The target was a glutaredoxin domain-containing protein, and the binder was an antibody Fv. The site spanned a strand surface, its neighboring loops and a charged helical region.

Target sequence: MKTLKNVVIYTKDHCPFCARVKNYLTSEKVDFKQIRVDDDPKTYLELKERTNLQTVPQVFVDGEFIGSATDFFSWIDG

Starting Fv: VH: EVQLQQSGPELVKPGASVKISCKASGYTFTKFYMNWVKQSHGKNLEWIGLIRPKKGSTRYNQKFKGKATLTVDKSSRTAYMELLSLTSEDSAVYYCARGRLLEGSLAVWGAGTTVTVSS VL: DIQMTQTTSSLSASLGDRVTISCRASQDIRERLHWYQQKPDGTVNLLIFYADFLQSGVPSRFSGSGSGTDYSLTISNLEQEDIATYFCQQAYSSPLTFGGGTKLEIK

Computed backbone of the complex, before any changes:
Amino acid sequence: MKTLKNVVIYTKDHCPFCARVKNYLTSEKVDFKQIRVDDDPKTYLELKERTNLQTVPQVFVDGEFIGSATDFFSWIDG
Amino acid sequence: EVQLQQSGPELVKPGASVKISCKASGYTFTKFYMNWVKQSHGKNLEWIGLIRPKKGSTRYNQKFKGKATLTVDKSSRTAYMELLSLTSEDSAVYYCARGRLLEGSLAVWGAGTTVTVSS
Amino acid sequence: DIQMTQTTSSLSASLGDRVTISCRASQDIRERLHWYQQKPDGTVNLLIFYADFLQSGVPSRFSGSGSGTDYSLTISNLEQEDIATYFCQQAYSSPLTFGGGTKLEIK
């Protein structure tokens, strides 16, 4: 069983995978913080350097990097 | 459990160098950044820099460029910091700390290594 | 460099009290603010990350709040083990920088 606490998601507007992750968290009644990278290119550049993932969403649970939407849902199912 | 074991205290002369170690256990060493922090006079904390063990890439606080050199040995799961051209201002406690990929929080700290530069 | 200011360098409180420790950043750090406890023996523990996320294993009497430039750590129902120095740290911009610390004593 996966514990969904202290969730942070990096997102963009008009991002269906971002919406899918957020919708899942909302349906599970999990609070999360969203960091939009659309208007914050420095934050996005630094994020990509830390995680080596070039796309959004990027999902963190309890401070640990989970990955993309695909990685998140695989992690949930695992 | 995650543990960072630092090398013991160092008493060194001005102008010399010292290399202190931080051995990691309980996690995948190459997955996380290792950070180093200086504490002067039991009070002021200063971030020295970090190293990504997988590639050995580093990022330094500009204040410590030329003073500190960060390296790793992946086979022994050990991070190192070498301090050069020591002066009394380098006398401090030095911590290694494992960071997280989320916004530079330092989740696990070593016990610290005291460096004393004697006149 | 982003300066982090903890204007209260020390404070004394009684067991069971509620205390609030303040931390101010020289610019908006967008909640990339972490709190650490350094025990008298030098042991450092992460308490709060991302302004208000409680680190696993930390008692719920610790809480964080704030946004922009102003952040706080609140400790309720003070216990003897809470004797320590508390540091804030920003992670919004390199280099990472710390506040000067607030030493908590129990009277």

Numbering is sequential along each chain, and residues not labeled heavy-chain or light-chain belong to the target. The strands offered V8, Y10, K33, I35 and F60, the loops N6, D40, D62 and G63, and the helical region T43, E46 and R50.

All structures and binding effects here were computed and would need confirming by experiment. Each candidate was built on and compared with the baseline, the best design up to that point.

## Candidate 1: heavy-chain L101K/light-chain Y50N

Heavy-chain L101K/light-chain Y50N was a large predicted loss for binding. Heavy-chain L101, in CDR-H3, had rested against R50 and F65, with a backbone hydrogen bond to R50. Light-chain Y50, in CDR-L2, had covered V8, K33 and I35. The candidate could not be docked reliably. Both replacements sacrificed nonpolar surface, but their effects could not be separated.

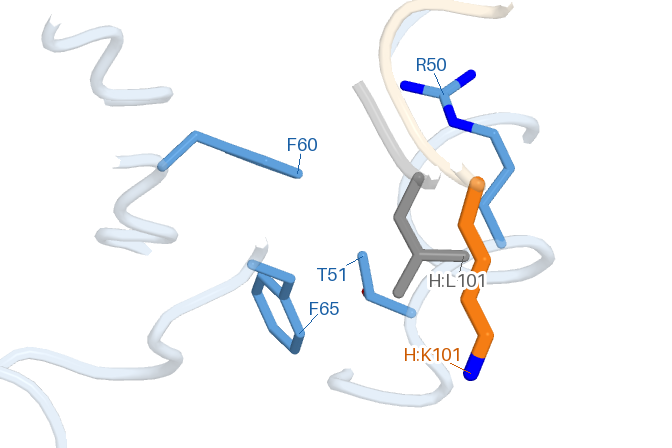
Heavy-chain L101K is overlaid on the earlier pose near R50 and F65, with the old side chain gray, the new one orange and target residues blue. Only one of the repeated predictions is pictured each time, with dashes for its possible hydrogen bonds; a bond that most other predictions lack is treated as absent in the text.

## Candidate 2: heavy-chain L101D/light-chain Y50R

Versus the baseline, heavy-chain L101D/light-chain Y50R was predicted to bind far worse. No dependable pose emerged. Aspartate might have complemented R50, but both replacements put charges against partly nonpolar surfaces, and the arginine risked repulsion from K33. Either could have been responsible.

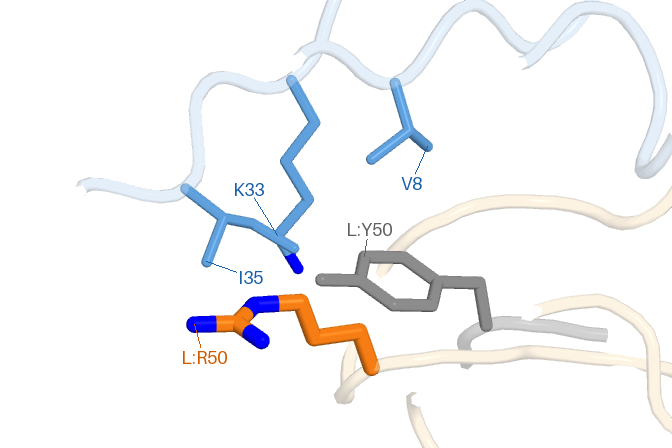
Light-chain Y50R is shown with V8, K33 and I35.

## Candidate 3: light-chain F49R

With light-chain F49R, predicted recognition of the target continued essentially unaltered. The framework phenylalanine had touched N6, D62 and G63, whereas arginine touched only N6 and hydrogen-bonded to it. Elsewhere, the salt bridge to E64 passed from heavy-chain R100 to heavy-chain K31, among other shifts. Gains and losses apparently balanced, and the baseline stood.

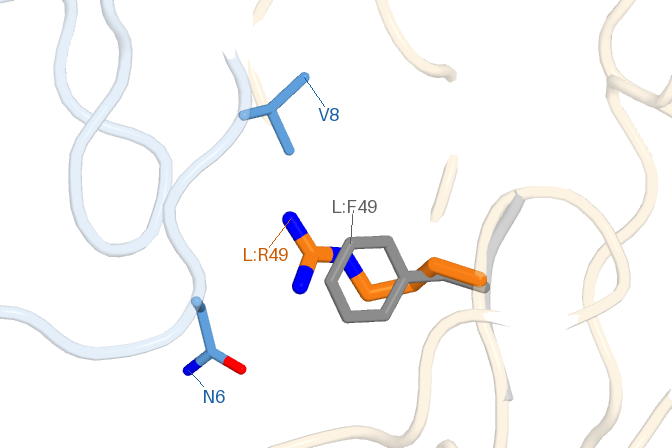
Light-chain F49R is shown near N6 and V8, with the old binder overlaid on the new pose.

## Candidate 4: light-chain R32G

Next came light-chain R32G, and predicted affinity worsened sharply. This CDR-L1 arginine had leaned against I35, and without it the model found no convincing placement. Glycine removes the side chain and loosens the backbone, either of which may have mattered.

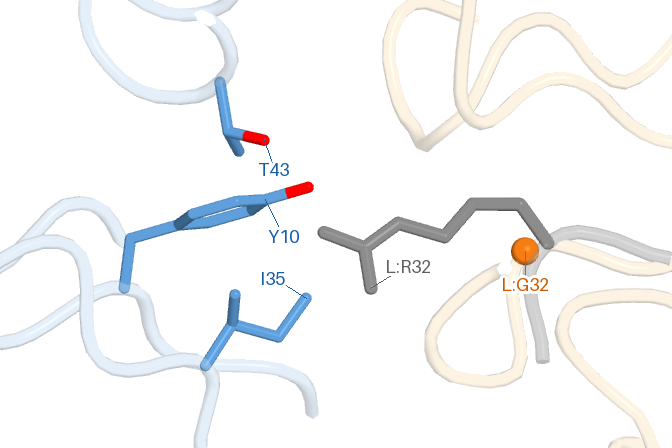
Light-chain R32G is shown with Y10, I35 and T43.

## Candidate 5: light-chain R32Y/L54H

Once light-chain R32Y/L54H was made, the modelled interaction was severely undermined. The I35 contact of light-chain R32 and the backbone hydrogen bond from light-chain L54 to N6 gave way to an uncertain pose. Given the glycine result, losing arginine was a plausible cause, though the histidine could have contributed.

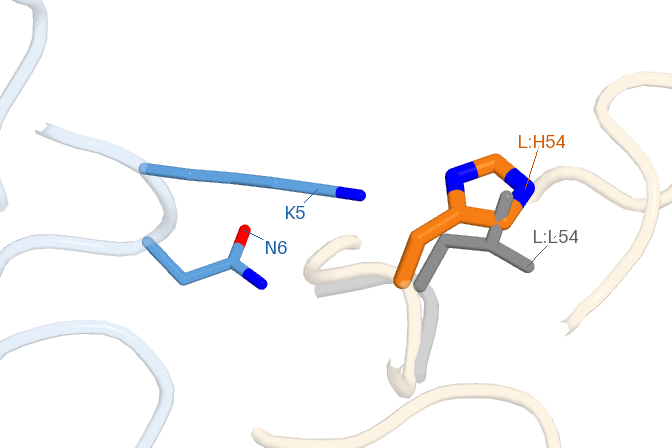
Light-chain L54H is shown beside K5 and N6.

## Candidate 6: light-chain Y50L

Light-chain Y50L was a large predicted gain for binding. Tyrosine had covered V8, K33 and I35, with a backbone hydrogen bond to K33, while leucine touched only K33. Heavy-chain E103 gained contact with Y10 and light-chain R32 hydrogen-bonded to T43, although heavy-chain R100 lost its salt bridge to E64. The smaller nonpolar side chain perhaps let neighboring loops settle better. This became the baseline.

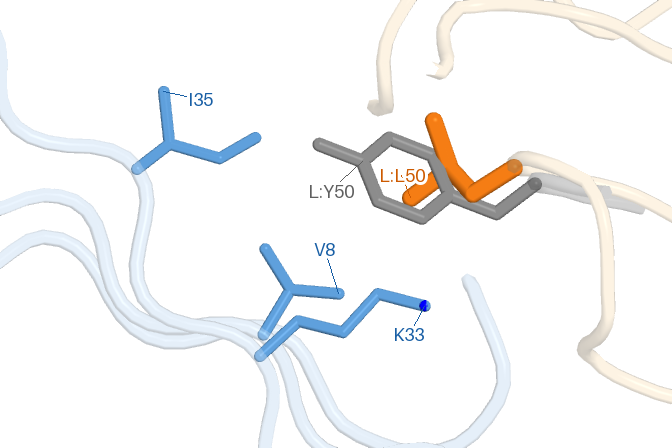
Light-chain Y50L is shown with V8, K33 and I35.

## Candidate 7: heavy-chain E103Y

Against the new baseline, heavy-chain E103Y was expected to bind much worse. The CDR-H3 glutamate had hydrogen-bonded to Y10 and formed a salt bridge with R50. With tyrosine, the complex could not be modelled reliably, probably because a bulky neutral ring could not reproduce that charge pairing.

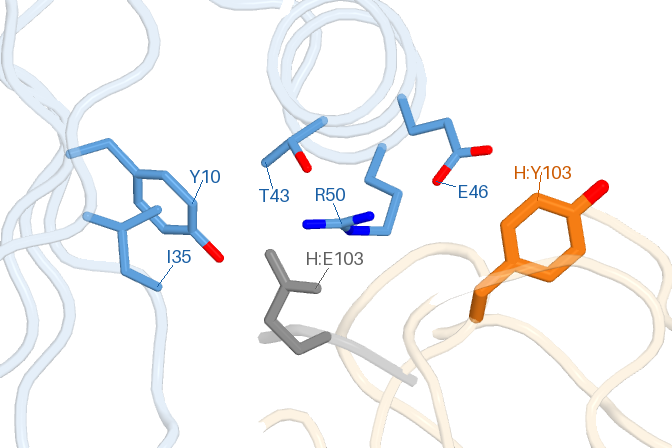
Heavy-chain E103Y is overlaid on the earlier pose near Y10, E46 and R50.

## Candidate 8: light-chain L54V

With light-chain L54V, computed recognition stayed about the same. This CDR-L2 position hydrogen-bonded to N6 through its backbone both before and after, which likely explained why a similar side chain was tolerated. The replacement was not kept.

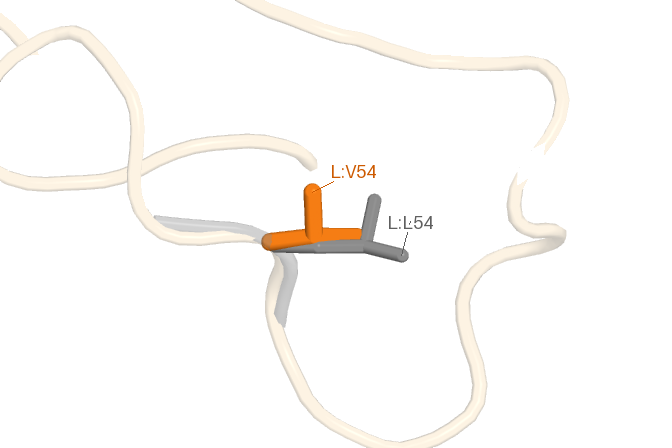
Light-chain L54V is shown with no target residue close enough to draw.

## Candidate 9: heavy-chain R100S

Heavy-chain R100S followed, and predicted affinity improved. The CDR-H3 arginine, no longer paired with E64, had simply rested on G63. Serine only grazed R50. Light-chain E31 gained a salt bridge to K33, while heavy-chain L102 left G63. Shedding a long, unpaired charged side chain may have eased the fit beside the target loop. Serine was carried forward.

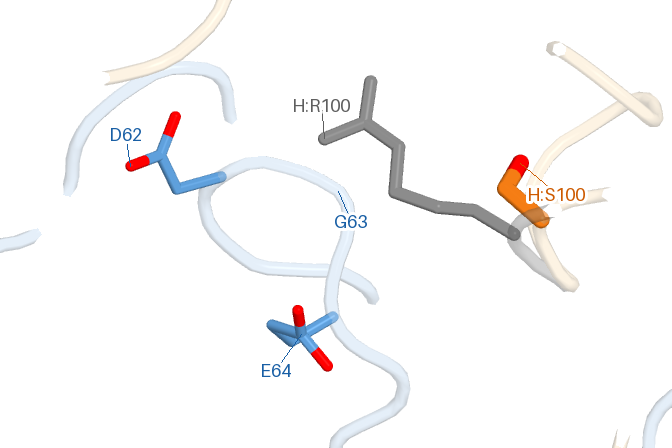
Heavy-chain R100S is shown with D62, G63 and E64.

## Candidate 10: heavy-chain L106F

After heavy-chain L106F, the modelled interaction was preserved at about the baseline level. Neither side chain at this CDR-H3 position made lasting contact with the target, so the ring apparently had nothing to add. Leucine stayed.

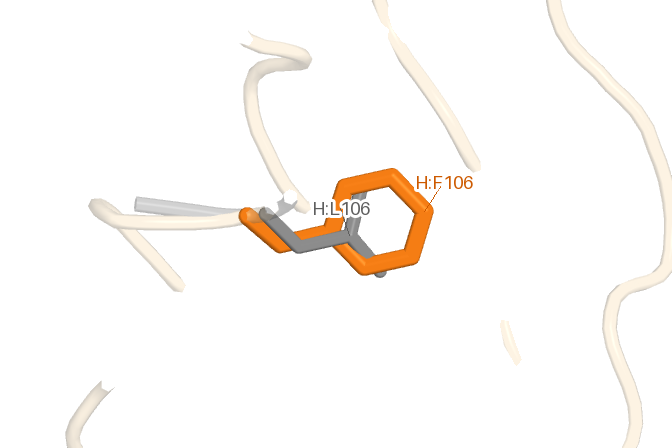
Heavy-chain L106F is shown with no target residue within drawing range.

## Candidate 11: light-chain F49H/A91D

Light-chain F49H/A91D was a predicted gain for binding. Light-chain F49 had lain against N6 and G63, whereas histidine only brushed N6 and V8. Light-chain position 91, in CDR-L3, had no persistent target contact in either form.

Heavy-chain L102 gained a backbone hydrogen bond to R50. Light-chain R32 switched its salt bridge from D40 to E46, also nearing the like-charged K42, and light-chain E31 lost its bridge to K33. The benefit seemed indirect and could not be assigned to either replacement. Both entered the baseline.

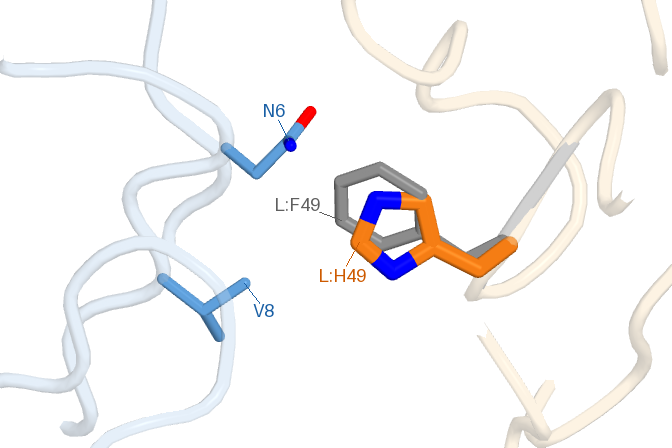
Light-chain F49H is shown near N6 and V8, with the old binder overlaid on the new pose.

## Candidate 12: heavy-chain S100R/L106F

Relative to that baseline, heavy-chain S100R/L106F was predicted to bind far worse. Arginine touched G63, as serine now did, and the phenylalanine stayed clear of the target. Light-chain E31 regained K33, but heavy-chain R98 lost its hydrogen bond to the D62 backbone and light-chain L50 left I35. Since heavy-chain L106F had been neutral on the previous baseline, arginine was the likelier cause.

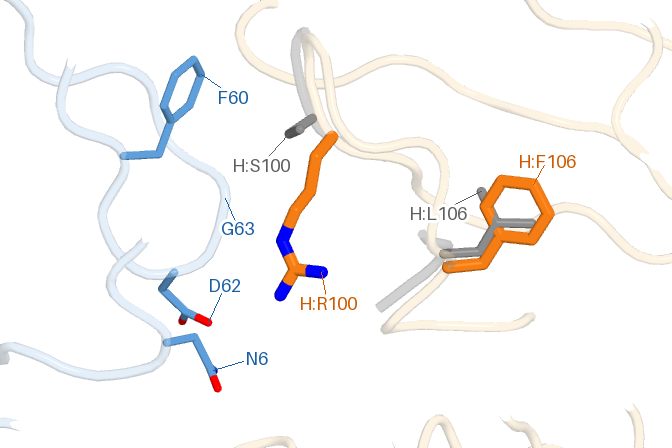
Heavy-chain S100R/L106F is shown with N6, F60, D62 and G63.

## Candidate 13: light-chain L50G

With light-chain L50G, predicted recognition deteriorated greatly. Leucine by now covered V8, K33 and I35, and glycine yielded no trustworthy pose. Although trimming tyrosine to leucine had helped, removing the side chain presumably left this nonpolar patch unfilled.

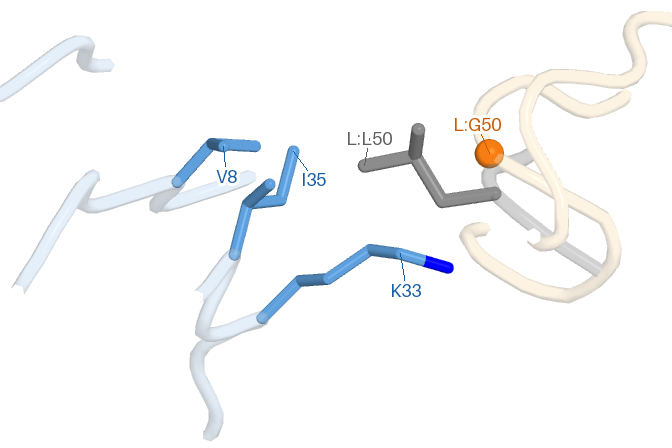
Light-chain L50G is shown with V8, K33 and I35.

## Candidate 14: light-chain F53W

Light-chain F53W came next, and computed affinity worsened markedly. The CDR-L2 phenylalanine had nestled among N6, V7, V8, D31, F32 and K33. Tryptophan lost V7 and V8, suggesting that the larger ring could not sit as deeply. Heavy-chain L102 also traded E46 and L47 for F60, and heavy-chain R98 lost its bond to D62.

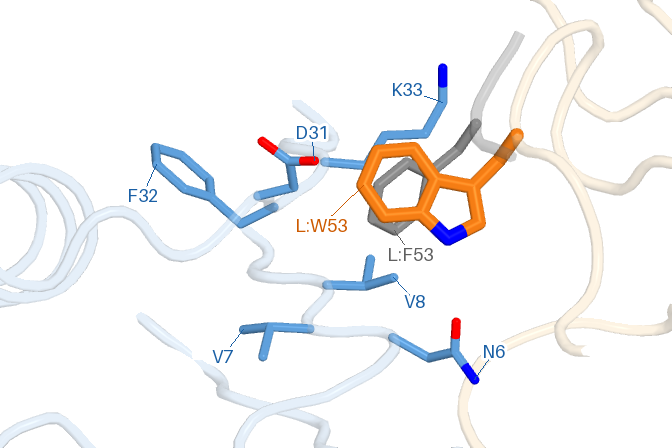
Light-chain F53W is shown among N6, V7, V8, D31, F32 and K33.

## Candidate 15: heavy-chain S100W

Once heavy-chain S100W was made, the predicted interaction was badly weakened. Serine had touched only G63, while tryptophan also reached N6 and D62. Despite new light-chain bonds to K33, heavy-chain R52 and R98 lost their hydrogen bonds to the backbones of R50 and D62, respectively. As with arginine, bulk here seemed to cost more than it contributed.

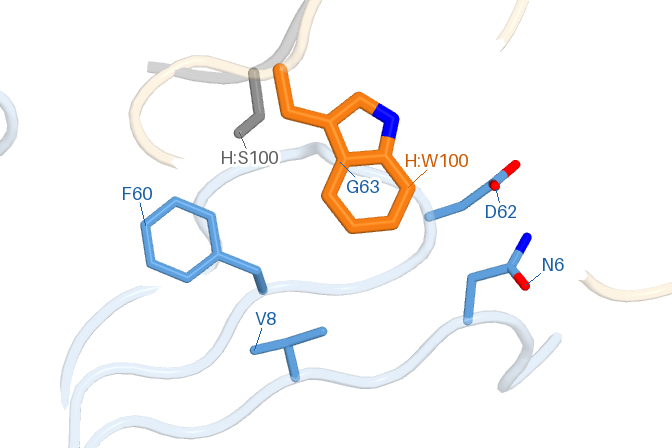
Heavy-chain S100W is shown with N6, D62 and G63.

## Candidate 16: light-chain R32L

Light-chain R32L was a large predicted loss for binding. Arginine, though close to K42, had hydrogen-bonded to T43 and paired with E46. Leucine could do neither, and the pose became unreliable. Together with the glycine and tyrosine candidates, this suggested a need for arginine's reach and charge.

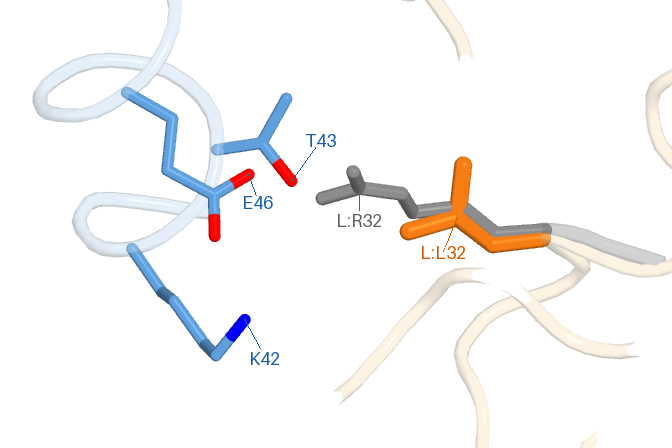
Light-chain R32L is overlaid on the earlier pose near K42, T43 and E46.

## Candidate 17: light-chain L50F

Compared with the baseline, light-chain L50F was expected to bind far worse. Phenylalanine touched V8, K33 and I35 just as leucine had, so local contacts did not explain the result. Light-chain E31 regained K33, but heavy-chain R98 lost its bond to D62 and heavy-chain L102 no longer lay against R50. Like the original tyrosine, the ring may have kept other loops from seating well.

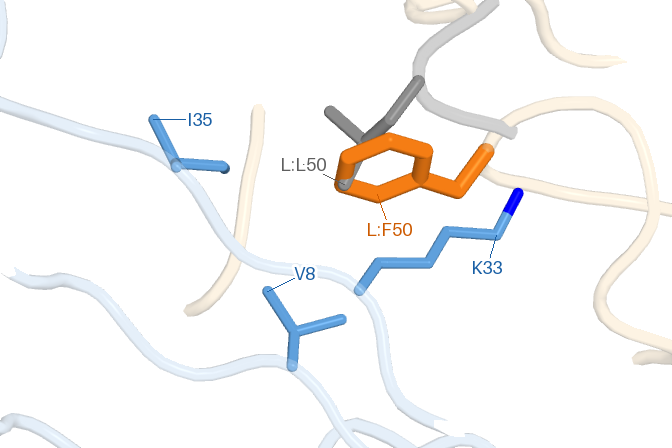
Light-chain L50F is shown with V8, K33 and I35.

## Candidate 18: light-chain Q55V

With light-chain Q55V, modelled recognition was practically unchanged. Glutamine and valine each only skimmed N6, so this CDR-L2 side chain probably contributed little. The baseline was retained.

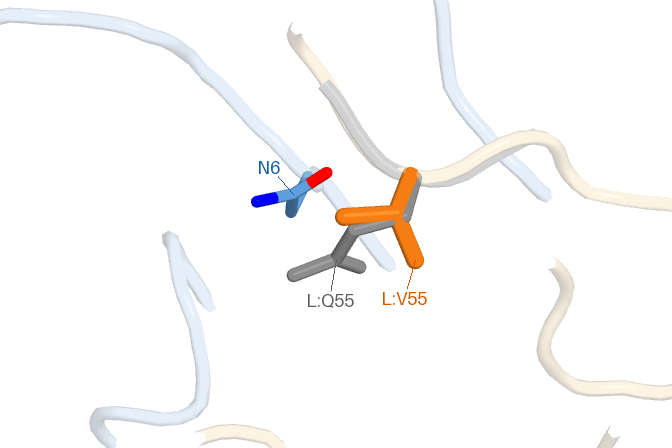
Light-chain Q55V is shown beside N6.

## The resulting design

The best design was candidate 11, carrying heavy-chain R100S and light-chain F49H/Y50L/A91D. It had a confidently modelled interface and was predicted to bind far better than the starting Fv.

Final Fv: VH: EVQLQQSGPELVKPGASVKISCKASGYTFTKFYMNWVKQSHGKNLEWIGLIRPKKGSTRYNQKFKGKATLTVDKSSRTAYMELLSLTSEDSAVYYCARGSLLEGSLAVWGAGTTVTVSS VL: DIQMTQTTSSLSASLGDRVTISCRASQDIRERLHWYQQKPDGTVNLLIHLADFLQSGVPSRFSGSGSGTDYSLTISNLEQEDIATYFCQQDYSSPLTFGGGTKLEIK

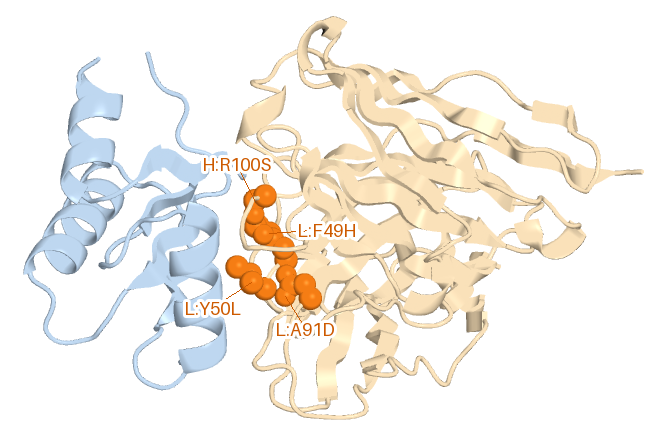
The whole final complex is shown with the target pale blue, the binder pale orange and side chains that differ from the start as orange spheres.

## What this target wants from a binder

On the strands, the predictions favored closely sized nonpolar side chains: leucine at light-chain 50 over V8, K33 and I35, and phenylalanine at light-chain 53 against V7 and V8. Light-chain D52 supplied a countercharge for K33.

Along the helical region, they favored arginine at light-chain 32, reaching T43 and E46. Heavy-chain L101 and L102 made backbone hydrogen bonds to R50, with the latter also covering Y10 and L47, though neither was replaced on its own. Glutamate was preferred to tyrosine at heavy-chain 103, where it had paired with R50 in earlier models.

Beside G63, the predictions favored a small serine at heavy-chain 100, which apparently left room for heavy-chain R98 to reach D62. Light-chain H49 and D91 were supported only as a pair.

The predictions argued against glycine or aromatic rings at light-chain 50, tryptophan at light-chain 53, bulk at heavy-chain 100 and giving up light-chain R32. Overall, they favored side chains sized to let the whole interface settle, even when a larger one touched more of the target.